Redesigning a nanobody against arginine decarboxylase

The target is arginine decarboxylase from the TACK group: MRLVTVPKRAYIAAVSAEGETELNAFDNCLIKAGLPQVSLIKLTSILPPDIEITETPPEDLPLGANVPAIYDYVVSSESGEVISAAIAIGWTDKGPTLVAEYSGRGLNKRVAEERALLRLREMARARNSTILKYSLYSAEHRVEKCGCVLVIVAEIE

The starting nanobody, numbered sequentially along its chain: DVQLVESGGGLVQAGGSLRVSCAASGRTLDSFGMGWFRQAPGKEREFVAAIFVILESTYYADSVKGRFTISRDSAKNTVYLQMNSLKPEDTAVYYCAAEGPGNNYDAGNPDSYDYWGQGTQVTVSS

The predicted pose of the binder on its target:
């Protein structure tokens, strides 16, 4: 069995949640994203050029499965604060599909979207490639007690 | 909430030049794509050019590459299409379009655009 694999499909989500603690808010984001029973393996920012993206949460993952994912999140316990995250996927004219994420406190989702797109542009520039099309997912949340915003691209096949 | 108004159409001789403009109102277009489409009588609407402002990217249909240039003036919230070396087959109503709120954007696909202007006529005579 090879240690190097190439995914065929990935699940994308942008969610927000509250919790009793910041860790609970993050866990509640995973539950809301339909990933309550898995462990994430954090990836960097690259997908295969032919990756298929779905918004449909996976339903058949084994309990405790290790799921590779590109993700970012932000947490806050400051009541009334707006937190946001965005994730952008860019298909290019040559080379891999690129993923850029951004999250932050004290900013709305439009700002997070812009910053994710700027990062995506710089990734394409560094590879001498052109973004042919893109997908953009984001969420924002006004914190009540402890809040989290999560953006994720999870490899599911 | 986005309104688009084209202007600058008209009659021009083959080989001539014309610039059409698209003024946007309702909100700033800095963070999403803008495109030009055209429709000749009896034909389907076709892609001409697009600009992805935040990505600093431009796209052109093969039929207009090297002749048309899309640009933007952020201070005026306006997109331009400079059309040079015009041919009779460029005769059409030219529509400005802006990216909709969906998650996916493909510049050449009219389904990626939710906001459309009323069009401006460009006529190229022999």
């Amino acid at each position: 069995m090879r240690l190097v694999t190439v995914p065929k499909r990935a699940y994308i989500a942008a969610v927000s949640a509250e919790g009793e603690t910041e860790l609970n808010a993050f866990d509640n984001c995973l539950i809301k994203a339909g990933l309550p029973q898995v462990s994430l393996i954090k990836l960097t920012s690259i997908l295969p050029p032919d990756i298929e993206i779905t918004e449909t949460p996976p339903e058949d993952l084994p309990l405790g499965a290790n799921v590779p994912a590109i993700y970012d999140y932000v947490v806050s316990s400051e009541s009334g604060e707006v937190i946001s995250a965005a994730i952008a996927i860019g298909w290019t004219d040559k080379g891999p599909t690129l993923v850029a994420e951004y999250s932050g406190r004290g900013l709305n989702k439009r700002v997070a979207e812009e910053r994710a797109l700027l990062r995506l542009r710089e990734m394409a520039r560094a590879r001498n490639s052109t973004i042919l099309k893109y997908s953009l997912y984001s969420a924002e949340h006004r914190v009540e007690k402890c809040g989290c915003v999560l953006v994720i691209v999870a490899e599911i096949e | 909430d986005v309104q688009l108004v084209e202007s600058g159409g008209g009659l021009v001789q083959a080989g001539g030049s014309l610039r059409v403009s698209c003024a946007a109102s309702g909100r700033t277009l800095d963070s999403f794509g803008m495109g030009w489409f055209r429709q000749a009588p009896g034909k389907e609407r076709e892609f001409v050019a697009a600009i992805f402002v935040i990505l600093e990217s431009t796209y052109y249909a093969d039929s207009v590459k090297g002749r048309f240039t899309i640009s933007r003036d952020s201070a005026k919230n306006t997109v331009y299409l400079q059309m040079n070396s015009l041919k009779p087959e460029d005769t059409a109503v030219y529509y400005c379009a802006a990216e909709g709120p969906g998650n996916n954007y493909d510049a050449g696909n009219p389904d990626s655009y939710d906001y459309w202007g009323q069009g401006t006529q460009v006529t190229v005579s022999s």

All structures and binding effects described here are predictions, not measurements.

What happens with the binder replacements F to W at position 52 and L to D at position 55? F52 rests on target Y134, and L55 nestles among target L117, R121, I131 and Y134.

Result: The variant is predicted to bind far worse, with no reliable pose. Putting a charge in a largely hydrophobic patch may be costly. The starting design remains the reference, the design each variant is built on and compared with.

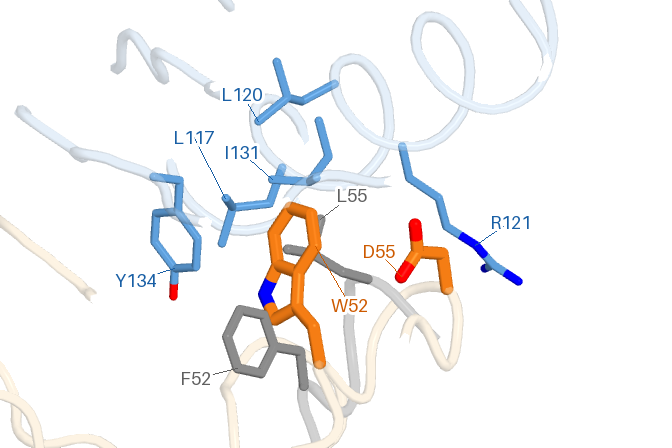
L to D at position 55 and F to W at position 52 near target L117, R121 and Y134, with old side chains gray, new ones orange and target residues blue. Each close-up shows one of several predicted models, with close polar atoms joined by dashes; a bond that most other predictions lack is treated as absent in the text.

What about F to R at position 32, E to D at 56 and Y to F at 105? F32 has no steady contact, E56 forms salt bridges with target R121 and R125, and Y105 lies against target Y134, their backbones hydrogen-bonded.

Result: This variant outperforms in silico and becomes the reference. R32 only grazes the target, D56 keeps the R125 bridge, and binder A107 gains a backbone bond with target L132. F105 retains both contacts, suggesting the hydroxyl is dispensable.

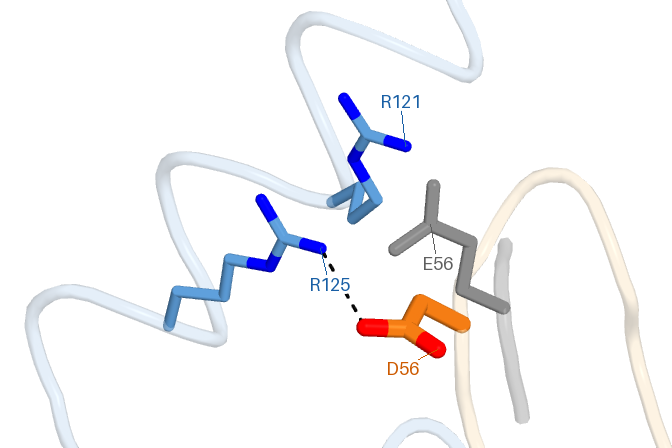
E to D at position 56, beside target R121 and R125.

How do E to L at position 99 and N to H at 104 fare? These CDR3 residues hydrogen-bond to target Y134 and S135, respectively.

Result: Predicted binding is about the same, so the reference stays. L99 loses its contact, while H104 bonds to both target S135 and Y137. Loss and gain may cancel.

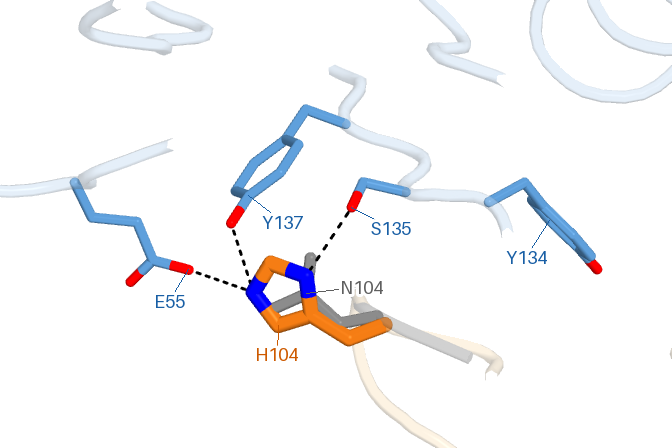
N to H at position 104, near target S135 and Y137.

What follows from R to Y at position 32, N to I at 104 and F to N at 105? R32 brushes the target, N104 bonds to target S135, and F105 lies on target Y134.

Result: The variant is far less likely to bind, by the model. Y32 bonds to target E113 and N105 holds Y134, but the S135 bond and binder A107's backbone bond disappear, possibly loosening CDR3 from the target's strand.

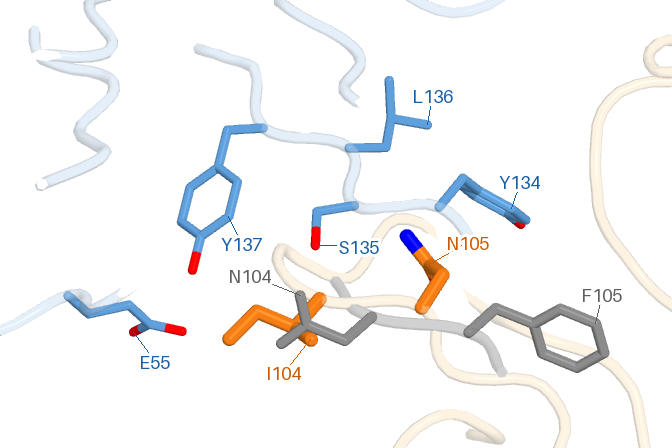
F to N at position 105 and N to I at 104, along target Y134, S135 and Y137.

What about G to R at position 33, D to P at 56 and Y to F at 59? G33 has no steady partner, D56 meets target R121 and R125, and Y59 leans on target L132.

Result: It underperforms heavily in silico and cannot be placed confidently. Losing a glycine and adding a proline could distort the loops.

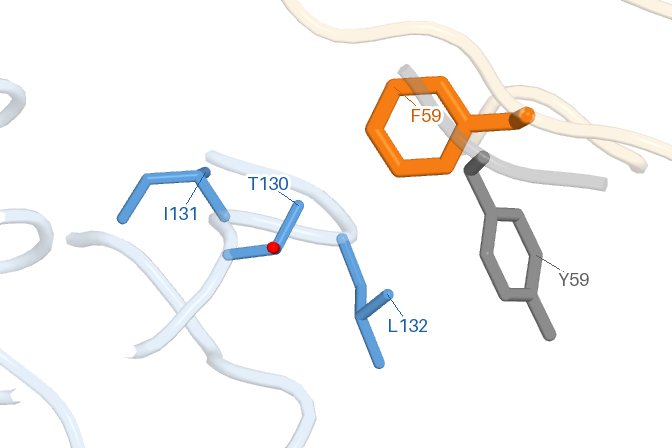
Y to F at position 59, near target I131 and L132.

How does the binder take F to W at position 52, L to E at 55 and N to R at 103? F52 touches target Y134, L55 touches target L117, I131 and Y134, and N103 rests on target Y137 while pairing backbones with L136.

Result: It is predicted to bind far better and becomes the reference. The pose shifts: W52 meets target T130, E55 forms a salt bridge with target R121, and R103 keeps its backbone bond while pairing with target E113. Binder R32 also reaches target E114. Complementary charges along the helix probably help, though no replacement is isolated.

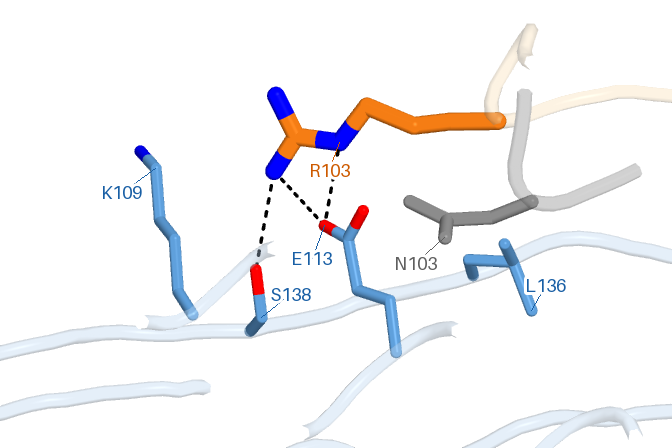
N to R at position 103 near target E113 and L136, with the old binder laid onto the new pose.

What do S to T at position 31 and P to D at 101 do? The backbone of S31 bonds to target R121, while P101 has no lasting contact.

Result: The variant is more likely to bind, by the model, and is the new reference. T31 keeps that bond, adds one to target E114 and fits against L117 and L118. D101 forms a salt bridge with target R110. Threonine's hydroxyl and methyl seem suited to this partly polar, partly greasy surface.

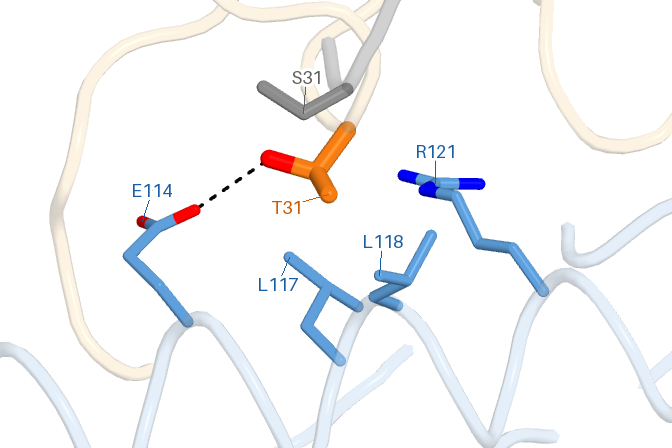
S to T at position 31, among target E114, L117, L118 and R121.

What about E to F at position 55, G to S at 102 and D to E at 106? E55 and D106 pair with target R121 and K133, respectively, and G102 skims target Y134 and L136.

Result: Predicted binding is far worse. F55 enters the hydrophobic patch around target L117 and I131, but the pose moves, both salt bridges vanish and binder T31 leaves the target's leucines. The new packing apparently cannot compensate.

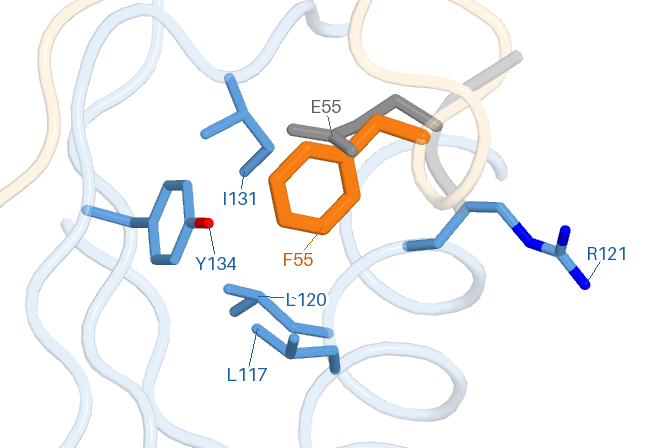
E to F at position 55 near target L117, R121 and I131, with the old binder laid onto the new pose.

How do G to L at position 100 and R to T at 103 fare? G100 makes no steady contact, while R103 holds target L136 through packing and backbone bonds.

Result: The variant greatly underperforms in silico, without a dependable pose. CDR3 may need glycine's flexibility, arginine's reach or both.

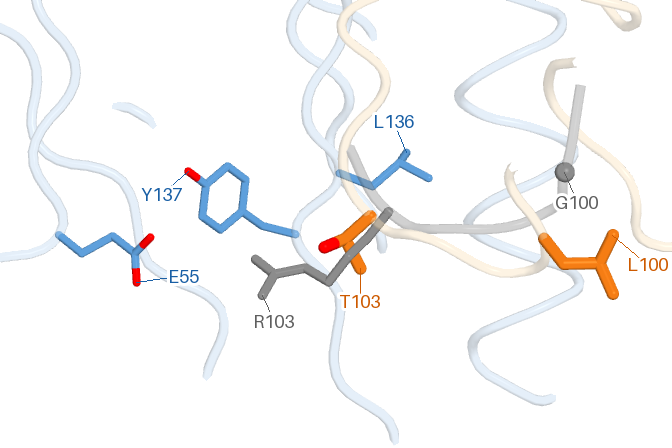
R to T at position 103 and G to L at 100, near target L136 and Y137.

What happens with W to H at position 52 and V to Q at 53? W52 sits against target R121 and T130, and V53 grazes target R125.

Result: Binding is far less likely, by the model. H52 bonds to target R121 and Y134, but the pose shifts and binder T31 loses its bond to target E114 and its leucine packing. Tryptophan's bulk may support the reference orientation.

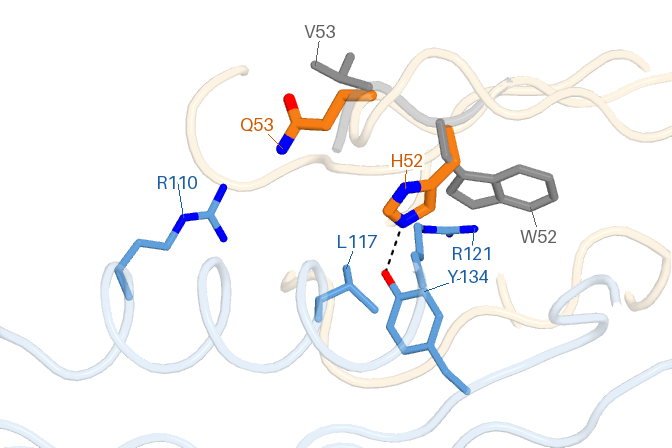
W to H at position 52 and V to Q at 53 near target R110, R121 and Y134, with the old binder laid onto the new pose.

What about E to D at position 55, N to L at 104 and F to Y at 105? E55 pairs with target R121, N104 bonds to target S135, and F105 covers target L132 and Y134.

Result: It is predicted to bind far worse, and its placement is uncertain. Aspartate may be too short here, and leucine's side chain cannot hydrogen-bond.

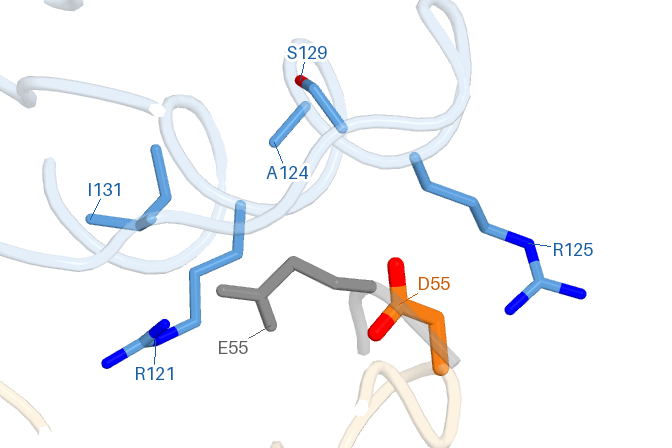
E to D at position 55 near target R121 and R125, with the variant laid onto the reference pose.

What do T to L at position 31 and E to S at 55 change? T31 engages target E114, L117, L118 and R121, and E55 pairs with that arginine.

Result: This variant underperforms by a wide margin in silico. L31 keeps only the backbone bond to R121, and S55 rests on target R125. Both probably loosen the hold on the helix.

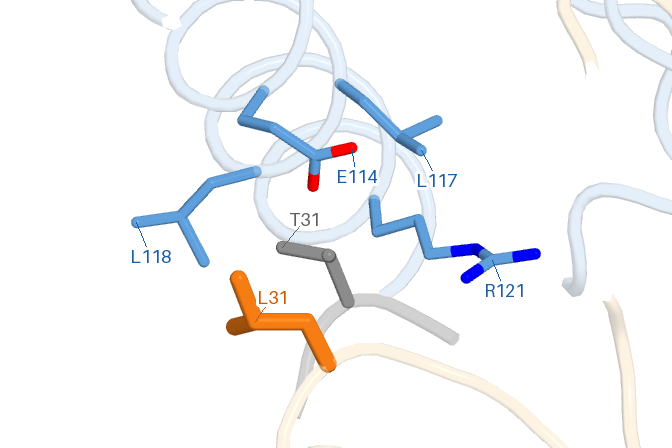
T to L at position 31, among target E114, L117, L118 and R121.

How about S to N at position 57, G to K at 100 and R to W at 103? S57 bonds to target T130, G100 has no steady partner, and R103 holds target L136.

Result: The model finds binding far less likely and offers no trustworthy pose. Bulky replacements might upset the shape of CDR3.

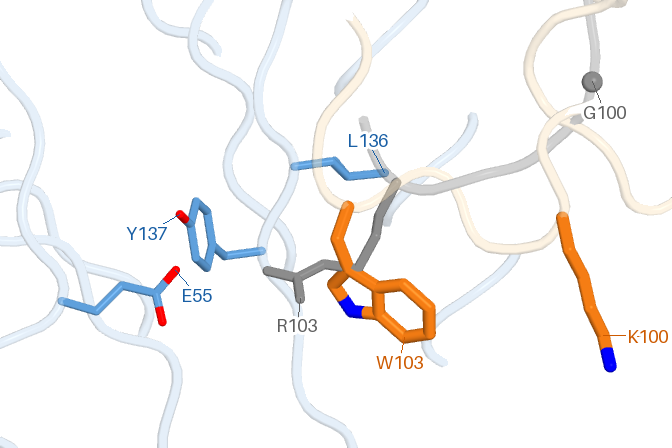
R to W at position 103 and G to K at 100, near target L136 and Y137.

What follows from R to Y at position 32, S to G at 57 and E to F at 99? R32 pairs with target E114 and E99 with target R121, both also bonding to Y134. S57 bonds to target T130.

Result: Predicted binding is far worse, with the pose unresolved. Removing two charged partners is a plausible cause. E99 was replaceable earlier, but had no salt bridge then.

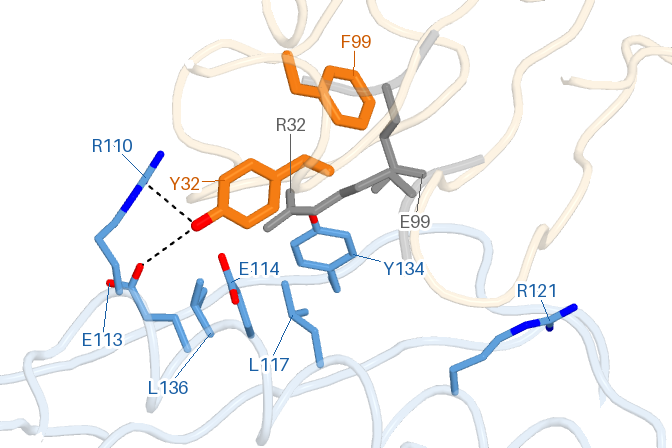
R to Y at position 32 and E to F at 99, near target E114, R121 and Y134.

What about G to V at position 100, R to K at 103 and F to Y at 105? G100 lacks a stable contact, while R103 and F105 pair backbones with target L136 and Y134.

Result: It underperforms sharply in silico, yielding no convincing pose. Lysine keeps the charge and tyrosine was tolerated at the start, so suspicion falls on losing glycine, though that is never tested alone.

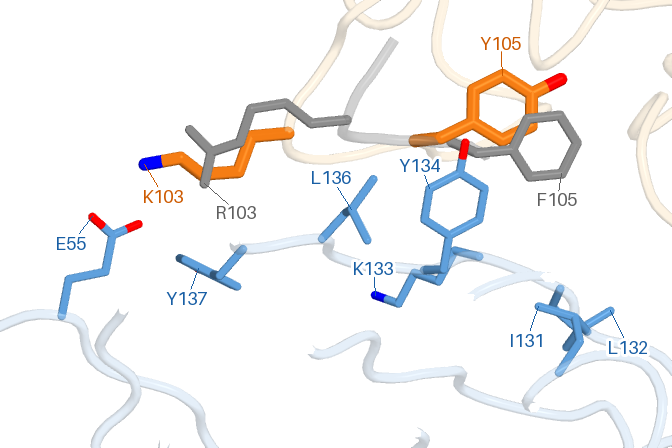
R to K at position 103 and F to Y at 105, along target L132, Y134 and L136.

How do W to D at position 52 and T to S at 58 fare? W52 lies against target R121 and T130, and T58 just brushes T130.

Result: The variant is far less likely to bind, by the model. No reliable contacts are available to explain this, but losing the large ring seems the likelier cause.

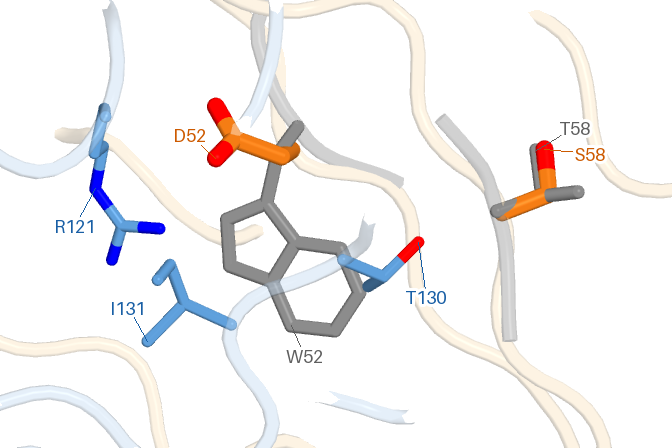
W to D at position 52 and T to S at 58 near target R121 and T130, with the variant laid onto the reference pose.

The best design carries T31, R32, W52, E55, D56, D101, R103 and F105, and is predicted to bind far better than the start, in a confident pose: DVQLVESGGGLVQAGGSLRVSCAASGRTLDTRGMGWFRQAPGKEREFVAAIWVIEDSTYYADSVKGRFTISRDSAKNTVYLQMNSLKPEDTAVYYCAAEGDGRNFDAGNPDSYDYWGQGTQVTVSS

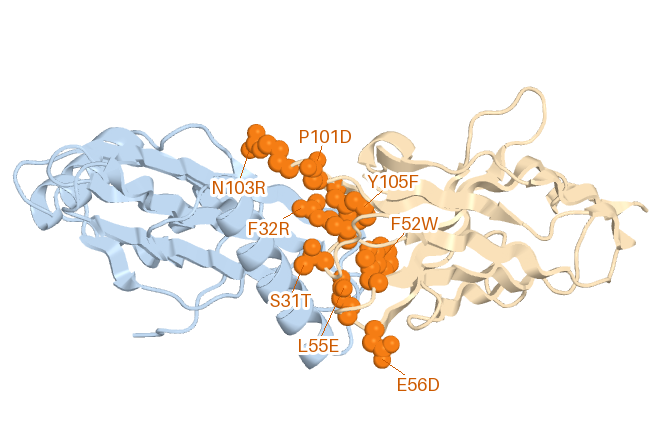
The final complex, with the target pale blue, the binder pale orange and side chains that differ from the start as orange spheres.

Along the target's helix, the predictions favor complementary charges: binder R32 for target E114, binder E55 and E99 for target R121, and binder D101 for target R110. They also favor small, partly polar T31, aromatic W52 and hydrophobic I54, which lies against target L118, R121 and E122.

Along the target's strand, they favor backbone bonds from binder R103, F105 and A107 to target L136, Y134 and L132, with a ring at 105, a hydrogen-bonding side chain at 104 for target S135, and aspartate at 106 for target K133.

They disfavor replacing G100, shrinking W52, or exchanging E55 for a shorter or aromatic residue. Because every variant combines replacements, these preferences for single positions remain inferences.